# Side-chain recognition in a minibinder for chorismate pyruvate-lyase

The target was chorismate pyruvate-lyase.

Target sequence: MSHPALTQLRALRYFDQIPALSPEQLDWLLLEDSMTKRFEQQGKNVTVTLIQEGFVSSDEVSSELPLLPKEERYWLREILLCADGEPWLAGRTVVPESTLSGPELALQTLGKTPLGRYLFTSSELTRDFIEIGRDADLWGRRSRLRLSGKPLMLTELFLPASPLY

Starting minibinder: MFSDEEIREYLSRRLGDNEEKKEKYFRAIKKLLKTELGQEAIRTYSGIQALRVLYFYAFYYLSKNR

Predicted starting complex, target first:
């Protein structure tokens, strides 16, 4: 159950002020478009390793809870996004149950489909913020996204094999 | 130091025809150039790379402040 990359992702500490990083590092960490598409642009075949997916209680999403509506259940999805089979990114998605309505019910049926293929085909996607985070020598980010105004949190940890490093 | 025209040209390339968004970023970059963070960026990077960094700083600031 507990994958080391997800443990480190959950330990990220976030910057209020932008850290002094290179233009190339910022280009990765502040990417607004699909990370899946960005990996494909590197000439890679992108696949998902599903670590866990399902409803969880609020005590399992305590780090995201202050940034989301207070509810009894959240849909949790944790994955590795792999480039030619090599894990480049750990991803964690937390979706309040109230967000899972109408077209957004599809978020529960993604399986091994990269989240980015769903998110970035919607004209109704907006992003409230991106925060850059760090744990040890690894960098990550989190965002609150909105699909038709309904919020969700996405957290991503760039793994050592990725081009960020 | 970058002229207003150089900044606006970069923003047009980056943001296309969204004039409201371009004006927001332009104002944010002008503010950043008055800060220590922005000055360090133009001392550390040159030409287009300094503008890239200033753009990312503006992006981060605007995303945090809506």
């Amino acid at each position: 159950m507990s994958h080391p990359a997800l443990t480190q992702l959950r330990a990220l500490r976030y910057f209020d002020q932008i850290p002094a990083l290179s233009p190339e590092q910022l280009d990765w960490l502040l990417l607004e478009d699909s990370m899946t598409k960005r990996f494909e642009q590197q000439g890679k075949n992108v696949t998902v390793t599903l670590i866990q997916e399902g409803f969880v209680s609020s005590d399992e999403v305590s780090s995201e809870l202050p940034l989301l509506p207070k509810e009894e259940r959240y849909w949790l999805r944790e994955i590795l996004l792999c480039a030619d089979g090599e894990p480049w990114l750990a991803g964690r998605t937390v979706v309040p149950e109230s967000t899972l309505s109408g077209p957004e019910l599809a978020l529960q049926t993604l399986g091994k489909t990269p989240l980015g293929r769903y998110l970035f085909t919607s004209s109704e996607l907006t992003r409230d913020f991106i925060e850059i985070g760090r744990d040890a020598d690894l960098w990550g980010r989190r965002s609150r996204l909105r699909l038709s105004g309904k919020p969700l949190m996405l957290t991503e940890l760039f793994l050592p094999a990725s081009p960020l490093y | 130091m970058f002229s207003d025209e150089e900044i606006r040209e970069y923003l047009s390339r980056r943001l296309g025809d969204n004039e409201e968004k371009k004006e927001k970023y332009f104002r944010a970059i002008k503010k950043l150039l008055k800060t220590e963070l922005g000055q360090e960026a133009i001392r550390t990077y040159s030409g287009i790379q300094a503008l890239r960094v200033l753009y990312f700083y503006a992006f981060y600031y605007l995303s945090k402040n809506r």

All structures and outcomes described here were predicted by computation, and none was measured in an experiment.

## Helix 4 and the loop before it

The first mutant combined Q49D and F56Y, both in the binder's fourth helix, and ranked better than the starting design. F56 had rested against the target's L26, D27 and L30. Tyrosine kept these contacts and added a hydrogen bond to D27, a plausible advantage where nonpolar side chains border a carboxylate. D49 settled closer to the target's P23 than glutamine had, although it brought a negative charge near E24. Neither replacement could be credited separately, and both passed into the parent sequence, the best design so far, against which each new mutant was compared.

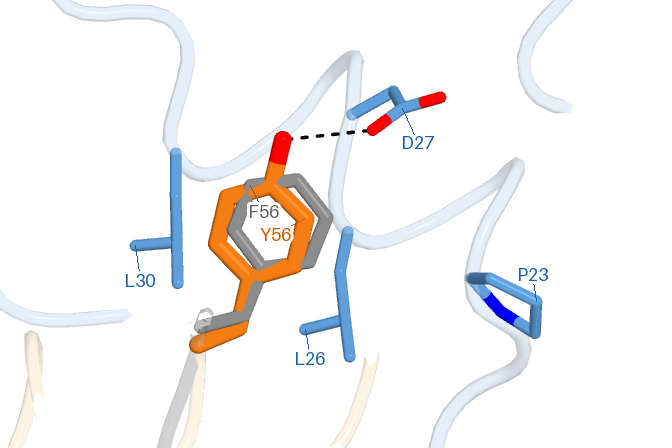
F56Y is shown with the target's P23, L26, D27 and L30, with the old side chain in gray, the new one in orange and target residues in blue. Dashes in these pictures mark polar contacts in a single prediction; a bond that most other predictions lack is treated as absent in the text.

Y45H with F59N was predicted to be strongly deleterious. Histidine, in the loop before helix 4, still met the target's P23. F59 had covered the target's L30, E32 and I130, whereas asparagine offered only a hydrogen bond to E32, probably a poor exchange for the buried surface of a ring. The binder's R52 also lost touch with P23. The parent sequence was retained.

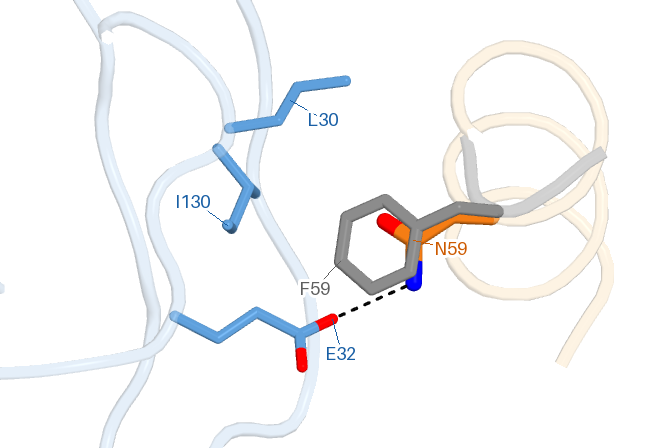
F59N is shown with the target's L30, E32 and I130.

The mutant carrying Y45S, D49E and K64E ranked far worse and was discarded. K64, near the end of helix 4, had formed salt bridges with the target's D16 and E131. Glutamate made no lasting contact there, as might be expected of an acid facing acids. Meanwhile, S45 only grazed the target's P23, and E49 left that proline while remaining near the like charge of E24.

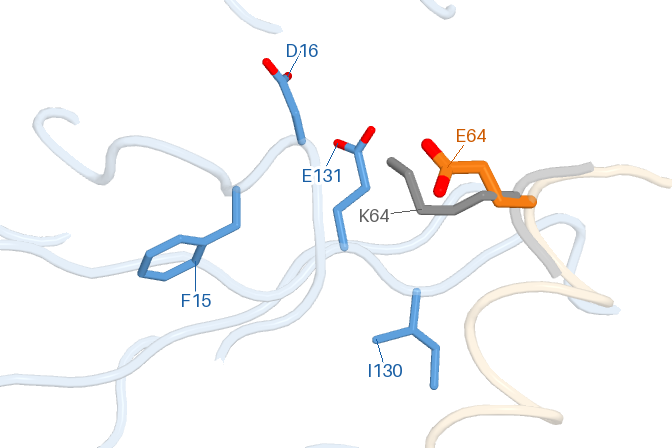
K64E is shown with the target's F15, D16, I130 and E131.

Together, D49E, R52E and K64R were expected to reduce affinity. R52 had lain against the target's P23 and paired with E24 and D27, but glutamate lost the salt bridges and scarcely reached the proline. E49 stayed against P23, and R64 preserved the pairing with the target's D16 and E131 while adding a hydrogen bond to the D16 backbone. Charge reversal at position 52 was therefore the likeliest cause, and the parent sequence stood.

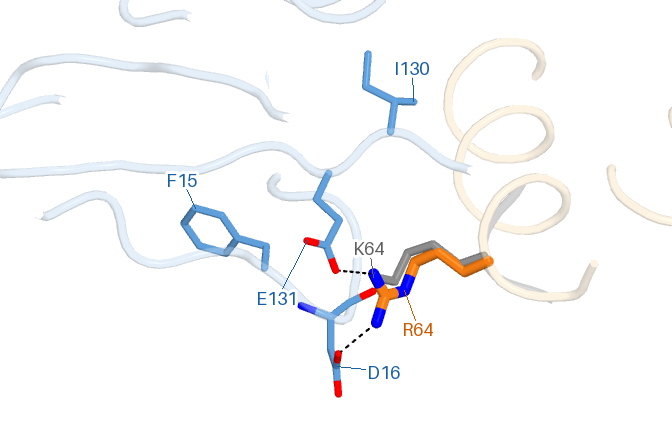
K64R is shown with the target's F15, D16, I130 and E131.

## Binder position 60 and the periphery

L37Q with Y60G ranked much worse and was rejected. The mutant could not be placed reliably on the target, so its contacts were unknown. In the parent sequence, L37 of helix 3 only brushed the target's I18. Y60, by contrast, nestled among the target's Q17, I18, L30, E131 and I132 and hydrogen-bonded to the backbone of F15 and I132. Glycine removed that whole side chain and also tends to destabilize helices, making it the more probable source of the loss.

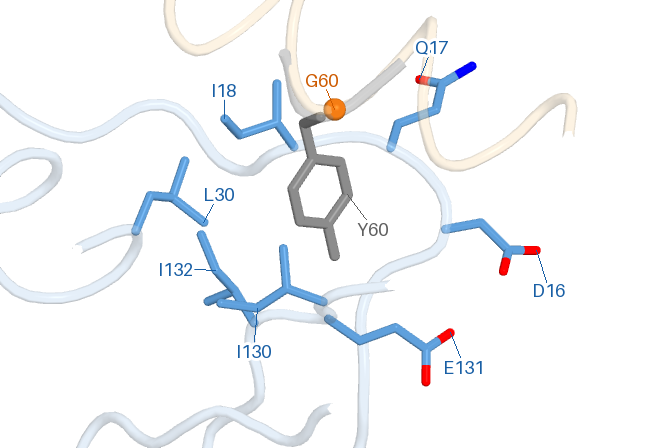
Y60G, with the mutant overlaid on the earlier design's pose, is shown with target residues including I18, L30, E131 and I132.

N18D, L33Q and V53S were jointly predicted to be beneficial. Binder positions 18, in a loop, and 33, in helix 2, had no persistent contact with the target before or after. In helix 4, serine touched the target's P23 more lightly than valine had, and D49 also drew away from it. Elsewhere, the binder's L37 gained contact with the target's A20, and R66 formed a hydrogen bond to the backbone of D128. A small adjustment in fit may have helped, but no single replacement clearly explained it. All three were carried forward.

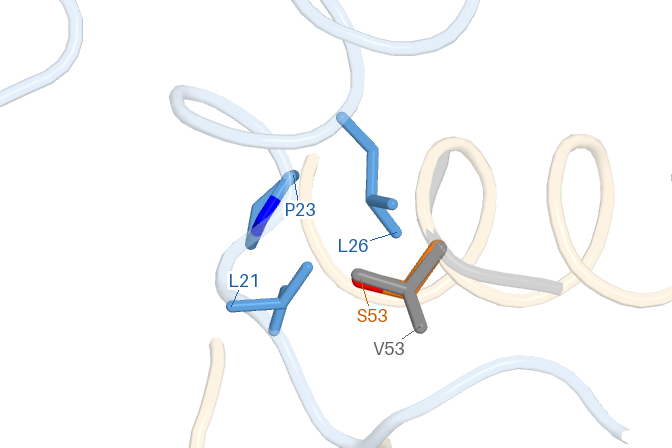
V53S is shown with the target's L21, P23 and L26.

The combination of K31M, S46N, G47K and I48E ranked better and became the parent sequence. None of these binder positions engaged the target steadily with either side chain, so the contacts did not explain the gain. The effect may have been internal to the binder, since replacing glycine at the start of helix 4 and exchanging isoleucine for a polar residue could favor a well-formed, soluble helix.

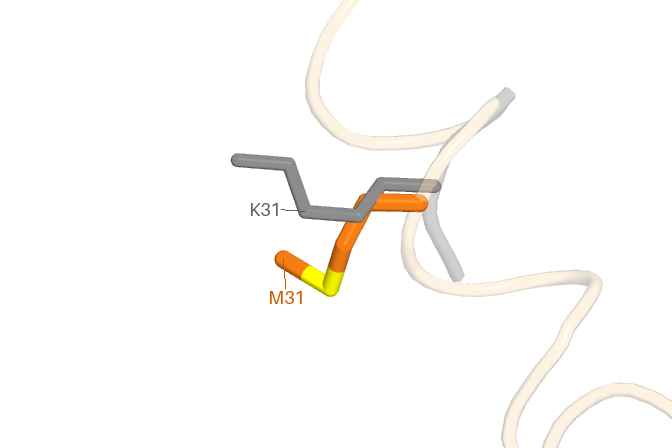
K31M is shown with no target residue near enough to be drawn.

## The acidic patches and the surface around target L30

For Y45L, R52H, K64R and R66Y together, the prediction was strongly deleterious. Y45 had by then come to lie against the target's S22 and P23, while leucine merely skimmed P23. H52 kept the proline contact but exchanged salt bridges with the target's E24 and D27 for a hydrogen bond to D27, consistent with histidine being shorter and usually uncharged. R64 paired with the target's D16 but not E131, and Y66, at the binder's C-terminus, lost the backbone hydrogen bond to D128. With losses spread so widely, none could be singled out, and the mutant was dropped.

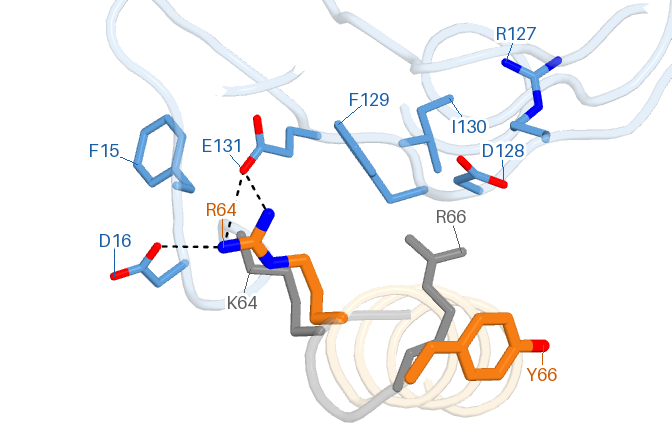
K64R and R66Y are shown with target residues including D16, R127, D128 and E131.

A mutant bearing Y45K, D49E, F59Y and R66K likewise ranked far below the parent sequence and was not kept. K45 retained the target's P23 but lost S22, and E49 gave up P23 while staying near E24. Y59 covered the same target residues as phenylalanine, and K66 hydrogen-bonded to the backbone of the target's R127 and D128. These modest changes did not readily account for so large a decline. Weaker packing around P23, or the cost of burying the new hydroxyl at position 59, may have contributed.

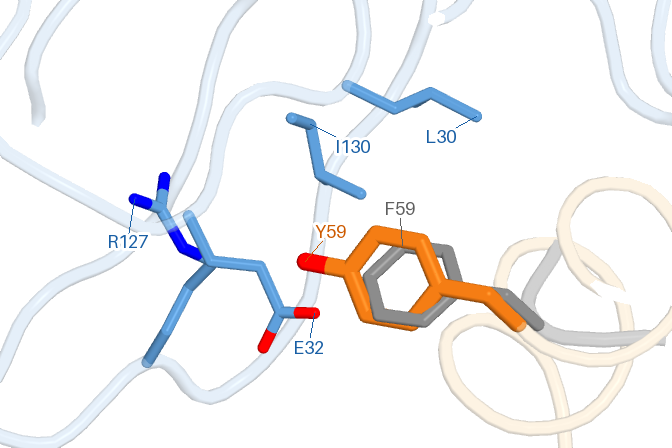
F59Y is shown with the target's L30, E32, R127 and I130.

Y56Q, F59L, K64R and R66I were expected to reduce affinity as a group. Glutamine preserved much of the role of Y56, touching the target's L26 and L30, hydrogen-bonding to D27 and adding a bond to the P23 backbone. Leucine at 59, however, reached only the target's E32, suggesting that it could not span the nonpolar surface of L30 and I130. R64 hydrogen-bonded to the target's D16 backbone but formed no salt bridge, and I66 had no stable partner. The parent sequence was unchanged.

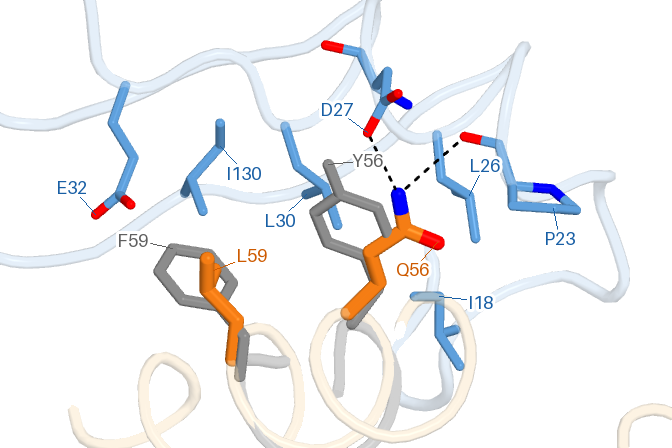
Y56Q and F59L are shown with target residues including P23, L26, D27, L30, E32 and I130.

## Aromatic side chains near target I18 and I130

The mutant with L37Y, Y60I and R66S ranked much worse and was set aside. Isoleucine at 60 made nonpolar contact with the target's I18, P19 and L30, but it no longer reached E131 or I132 and had no hydroxyl for the backbone hydrogen bonds. Hydrophobicity alone thus seemed insufficient at this site. In addition, Y37 met the target's I18 instead of A20, S66 hardly touched D128, and the binder's K64 lost its salt bridge to E131.

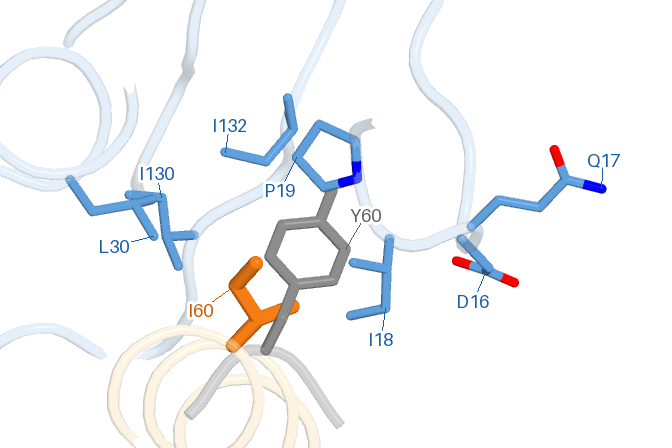
Y60I is shown with target residues including I18, P19, L30 and I132.

Pairing R52H with Y60A was predicted to be highly deleterious, and the parent sequence was kept. No trustworthy arrangement of the complex emerged. Alanine suits helices, so the result pointed to the missing tyrosine side chain more than to the backbone flexibility that glycine had introduced. The simultaneous removal of the charge at binder position 52, which had complemented the target's E24 and D27, may have compounded the loss.

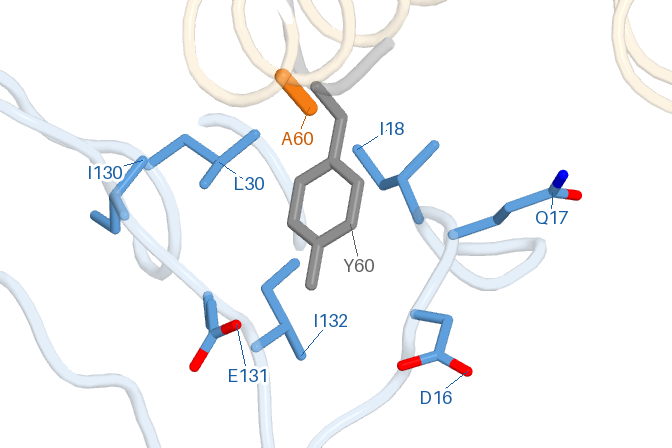
Y60A is shown with target residues including Q17, I18, L30, E131 and I132.

Q33K, R43Q, Y45S and F59Q gave a mutant that ranked far worse and was not adopted. Binder positions 33 and 43 remained clear of the target, and S45 kept only a faint contact with the target's P23. Q59 hydrogen-bonded to the target's L30 backbone and touched E32, but it no longer covered L30 or I130. The neighboring Y60 also lost its hydrogen bond to the target's F15 and its contacts with Q17 and E131, hinting that F59 helped to seat it.

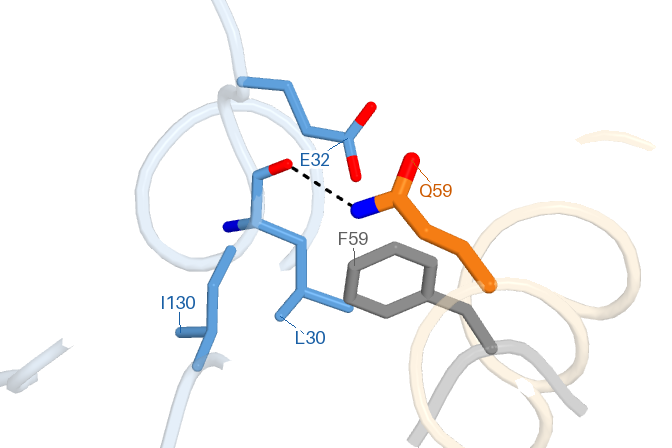
F59Q is shown with the target's L30, E32 and I130.

A large reduction in affinity was expected from L37I, Y57N and R66E, so the parent sequence remained. I37 lost the target's A20 and only brushed I18. N57, in helix 4, still touched the target's I18, although a small amide probably shielded it less well than a ring. E66 gave up arginine's hold on the target's D128, possibly through repulsion between carboxylates. Their separate contributions were unresolved.

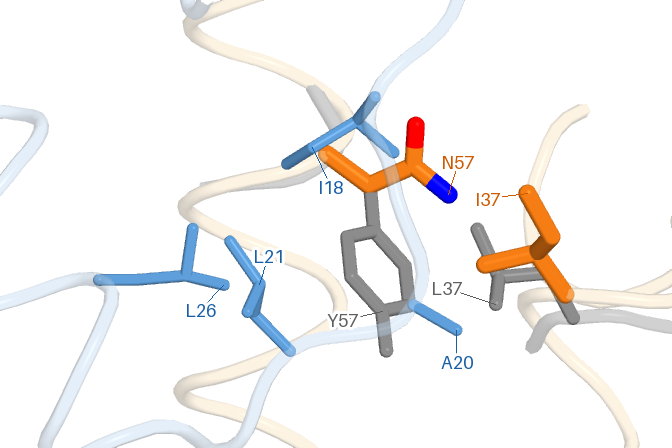
Y57N and L37I are shown with the target's I18, A20, L21 and L26.

The mutant combining Y45F, F59V, S63I and K64F ranked far worse, and its replacements were abandoned. F45 retained the target's S22 and P23, but the binder as a whole shifted. V59 and I63 made only glancing contact with the target's E32. F64 left the acidic D16 and E131 and lay against the target's L30, E32, R127 and I130, much of the surface that F59 had occupied. The binder's R52 lost its salt bridge to D27, and Y60 its hydrogen bond to F15. Supplying a ring from another position apparently did not restore the original fit.

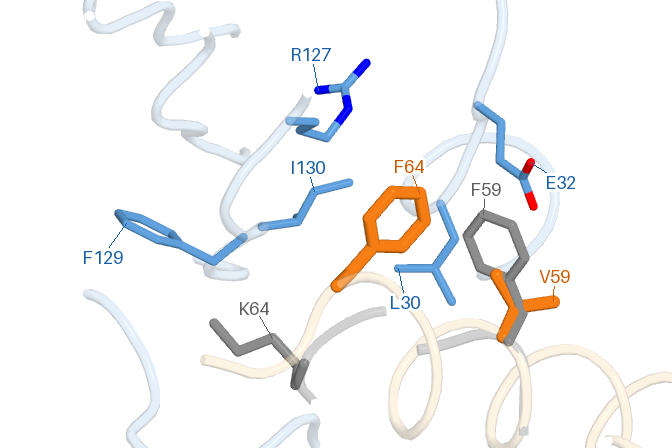
K64F and F59V, with the old binder overlaid on the new pose, are shown with the target's L30, E32, R127, F129 and I130.

## Outlying positions and the face toward target D27

D18N with G38A was predicted to be neutral, leaving the parent sequence in place. Neither the binder's loop position 18 nor position 38 in helix 3 held a steady contact with the target in either form. Because D18N reversed an earlier replacement, aspartate there had probably contributed little, unless G38A masked the difference.

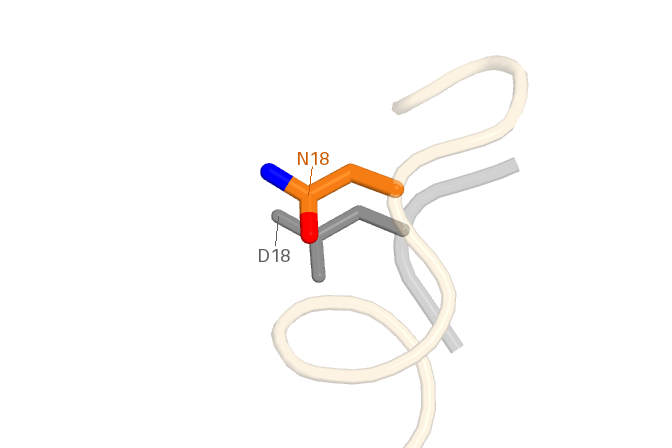
D18N is shown with no target residue within drawing range.

Y45S, K47F and Y56R together ranked worse and were not carried forward. S45 lost the target's S22 and P23, while position 47 stayed out of contact. R56 formed salt bridges with the target's D27 and E32 and still touched L30, but it left L26 and approached the like charge of the target's R38. The binder moved, its R14 pairing with the target's E32 while its L37 and R52 released A20 and P23, respectively. The new ion pairs seemingly did not compensate for the lost aromatic packing.

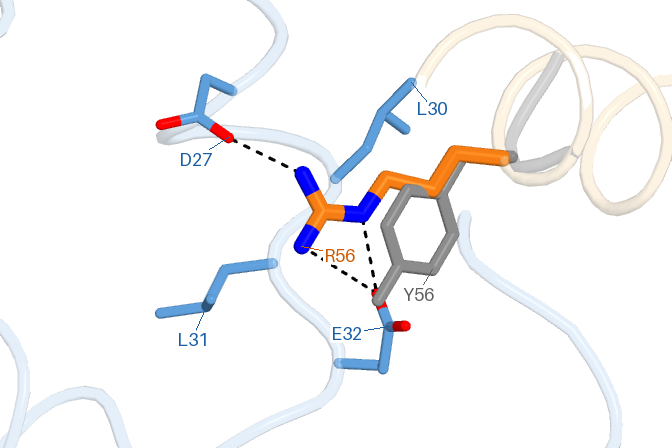
Y56R, with the old binder overlaid on the new pose, is shown with the target's D27, L30, L31 and E32.

## What the target asked of a binder

The best design carried N18D, K31M, L33Q, S46N, G47K, I48E, Q49D, V53S and F56Y. It ranked far better than the starting minibinder, and its interface was predicted with confidence.

Final sequence: MFSDEEIREYLSRRLGDDEEKKEKYFRAIKMLQKTELGQEAIRTYNKEDALRSLYYYAFYYLSKNR

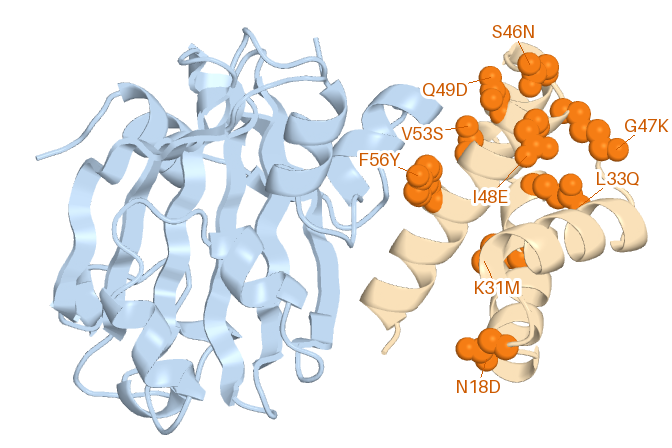
The final complex is shown with the target in pale blue, the binder in pale orange and the side chains that differ from the start as orange spheres.

Because replacements always came in groups, the preferences at individual positions remained inferences. The predictions favored an aromatic face on binder helix 4. Tyrosine at 60 combined packing around the target's I18, L30 and I132 with backbone hydrogen bonds. Phenylalanine at 59 spanned the target's L30 and I130, tyrosine at 56 covered L26 and L30 while bonding to D27, and tyrosine at 57 met I18. Beyond that helix, the binder's Y45 lay against the target's S22 and P23, and its L37 against A20.

Around this core, the predictions favored positive side chains facing the target's acids: arginine at 52 for E24 and D27, lysine at 64 for D16 and E131, and arginine at 66 near D128. They disfavored mutants with acids at those positions, smaller or aliphatic side chains at 59 and 60, or polar contacts gained at the expense of ring packing. The favored designs kept the aromatic core and its charged rim intact, adding a hydroxyl at 56 and otherwise varying the periphery.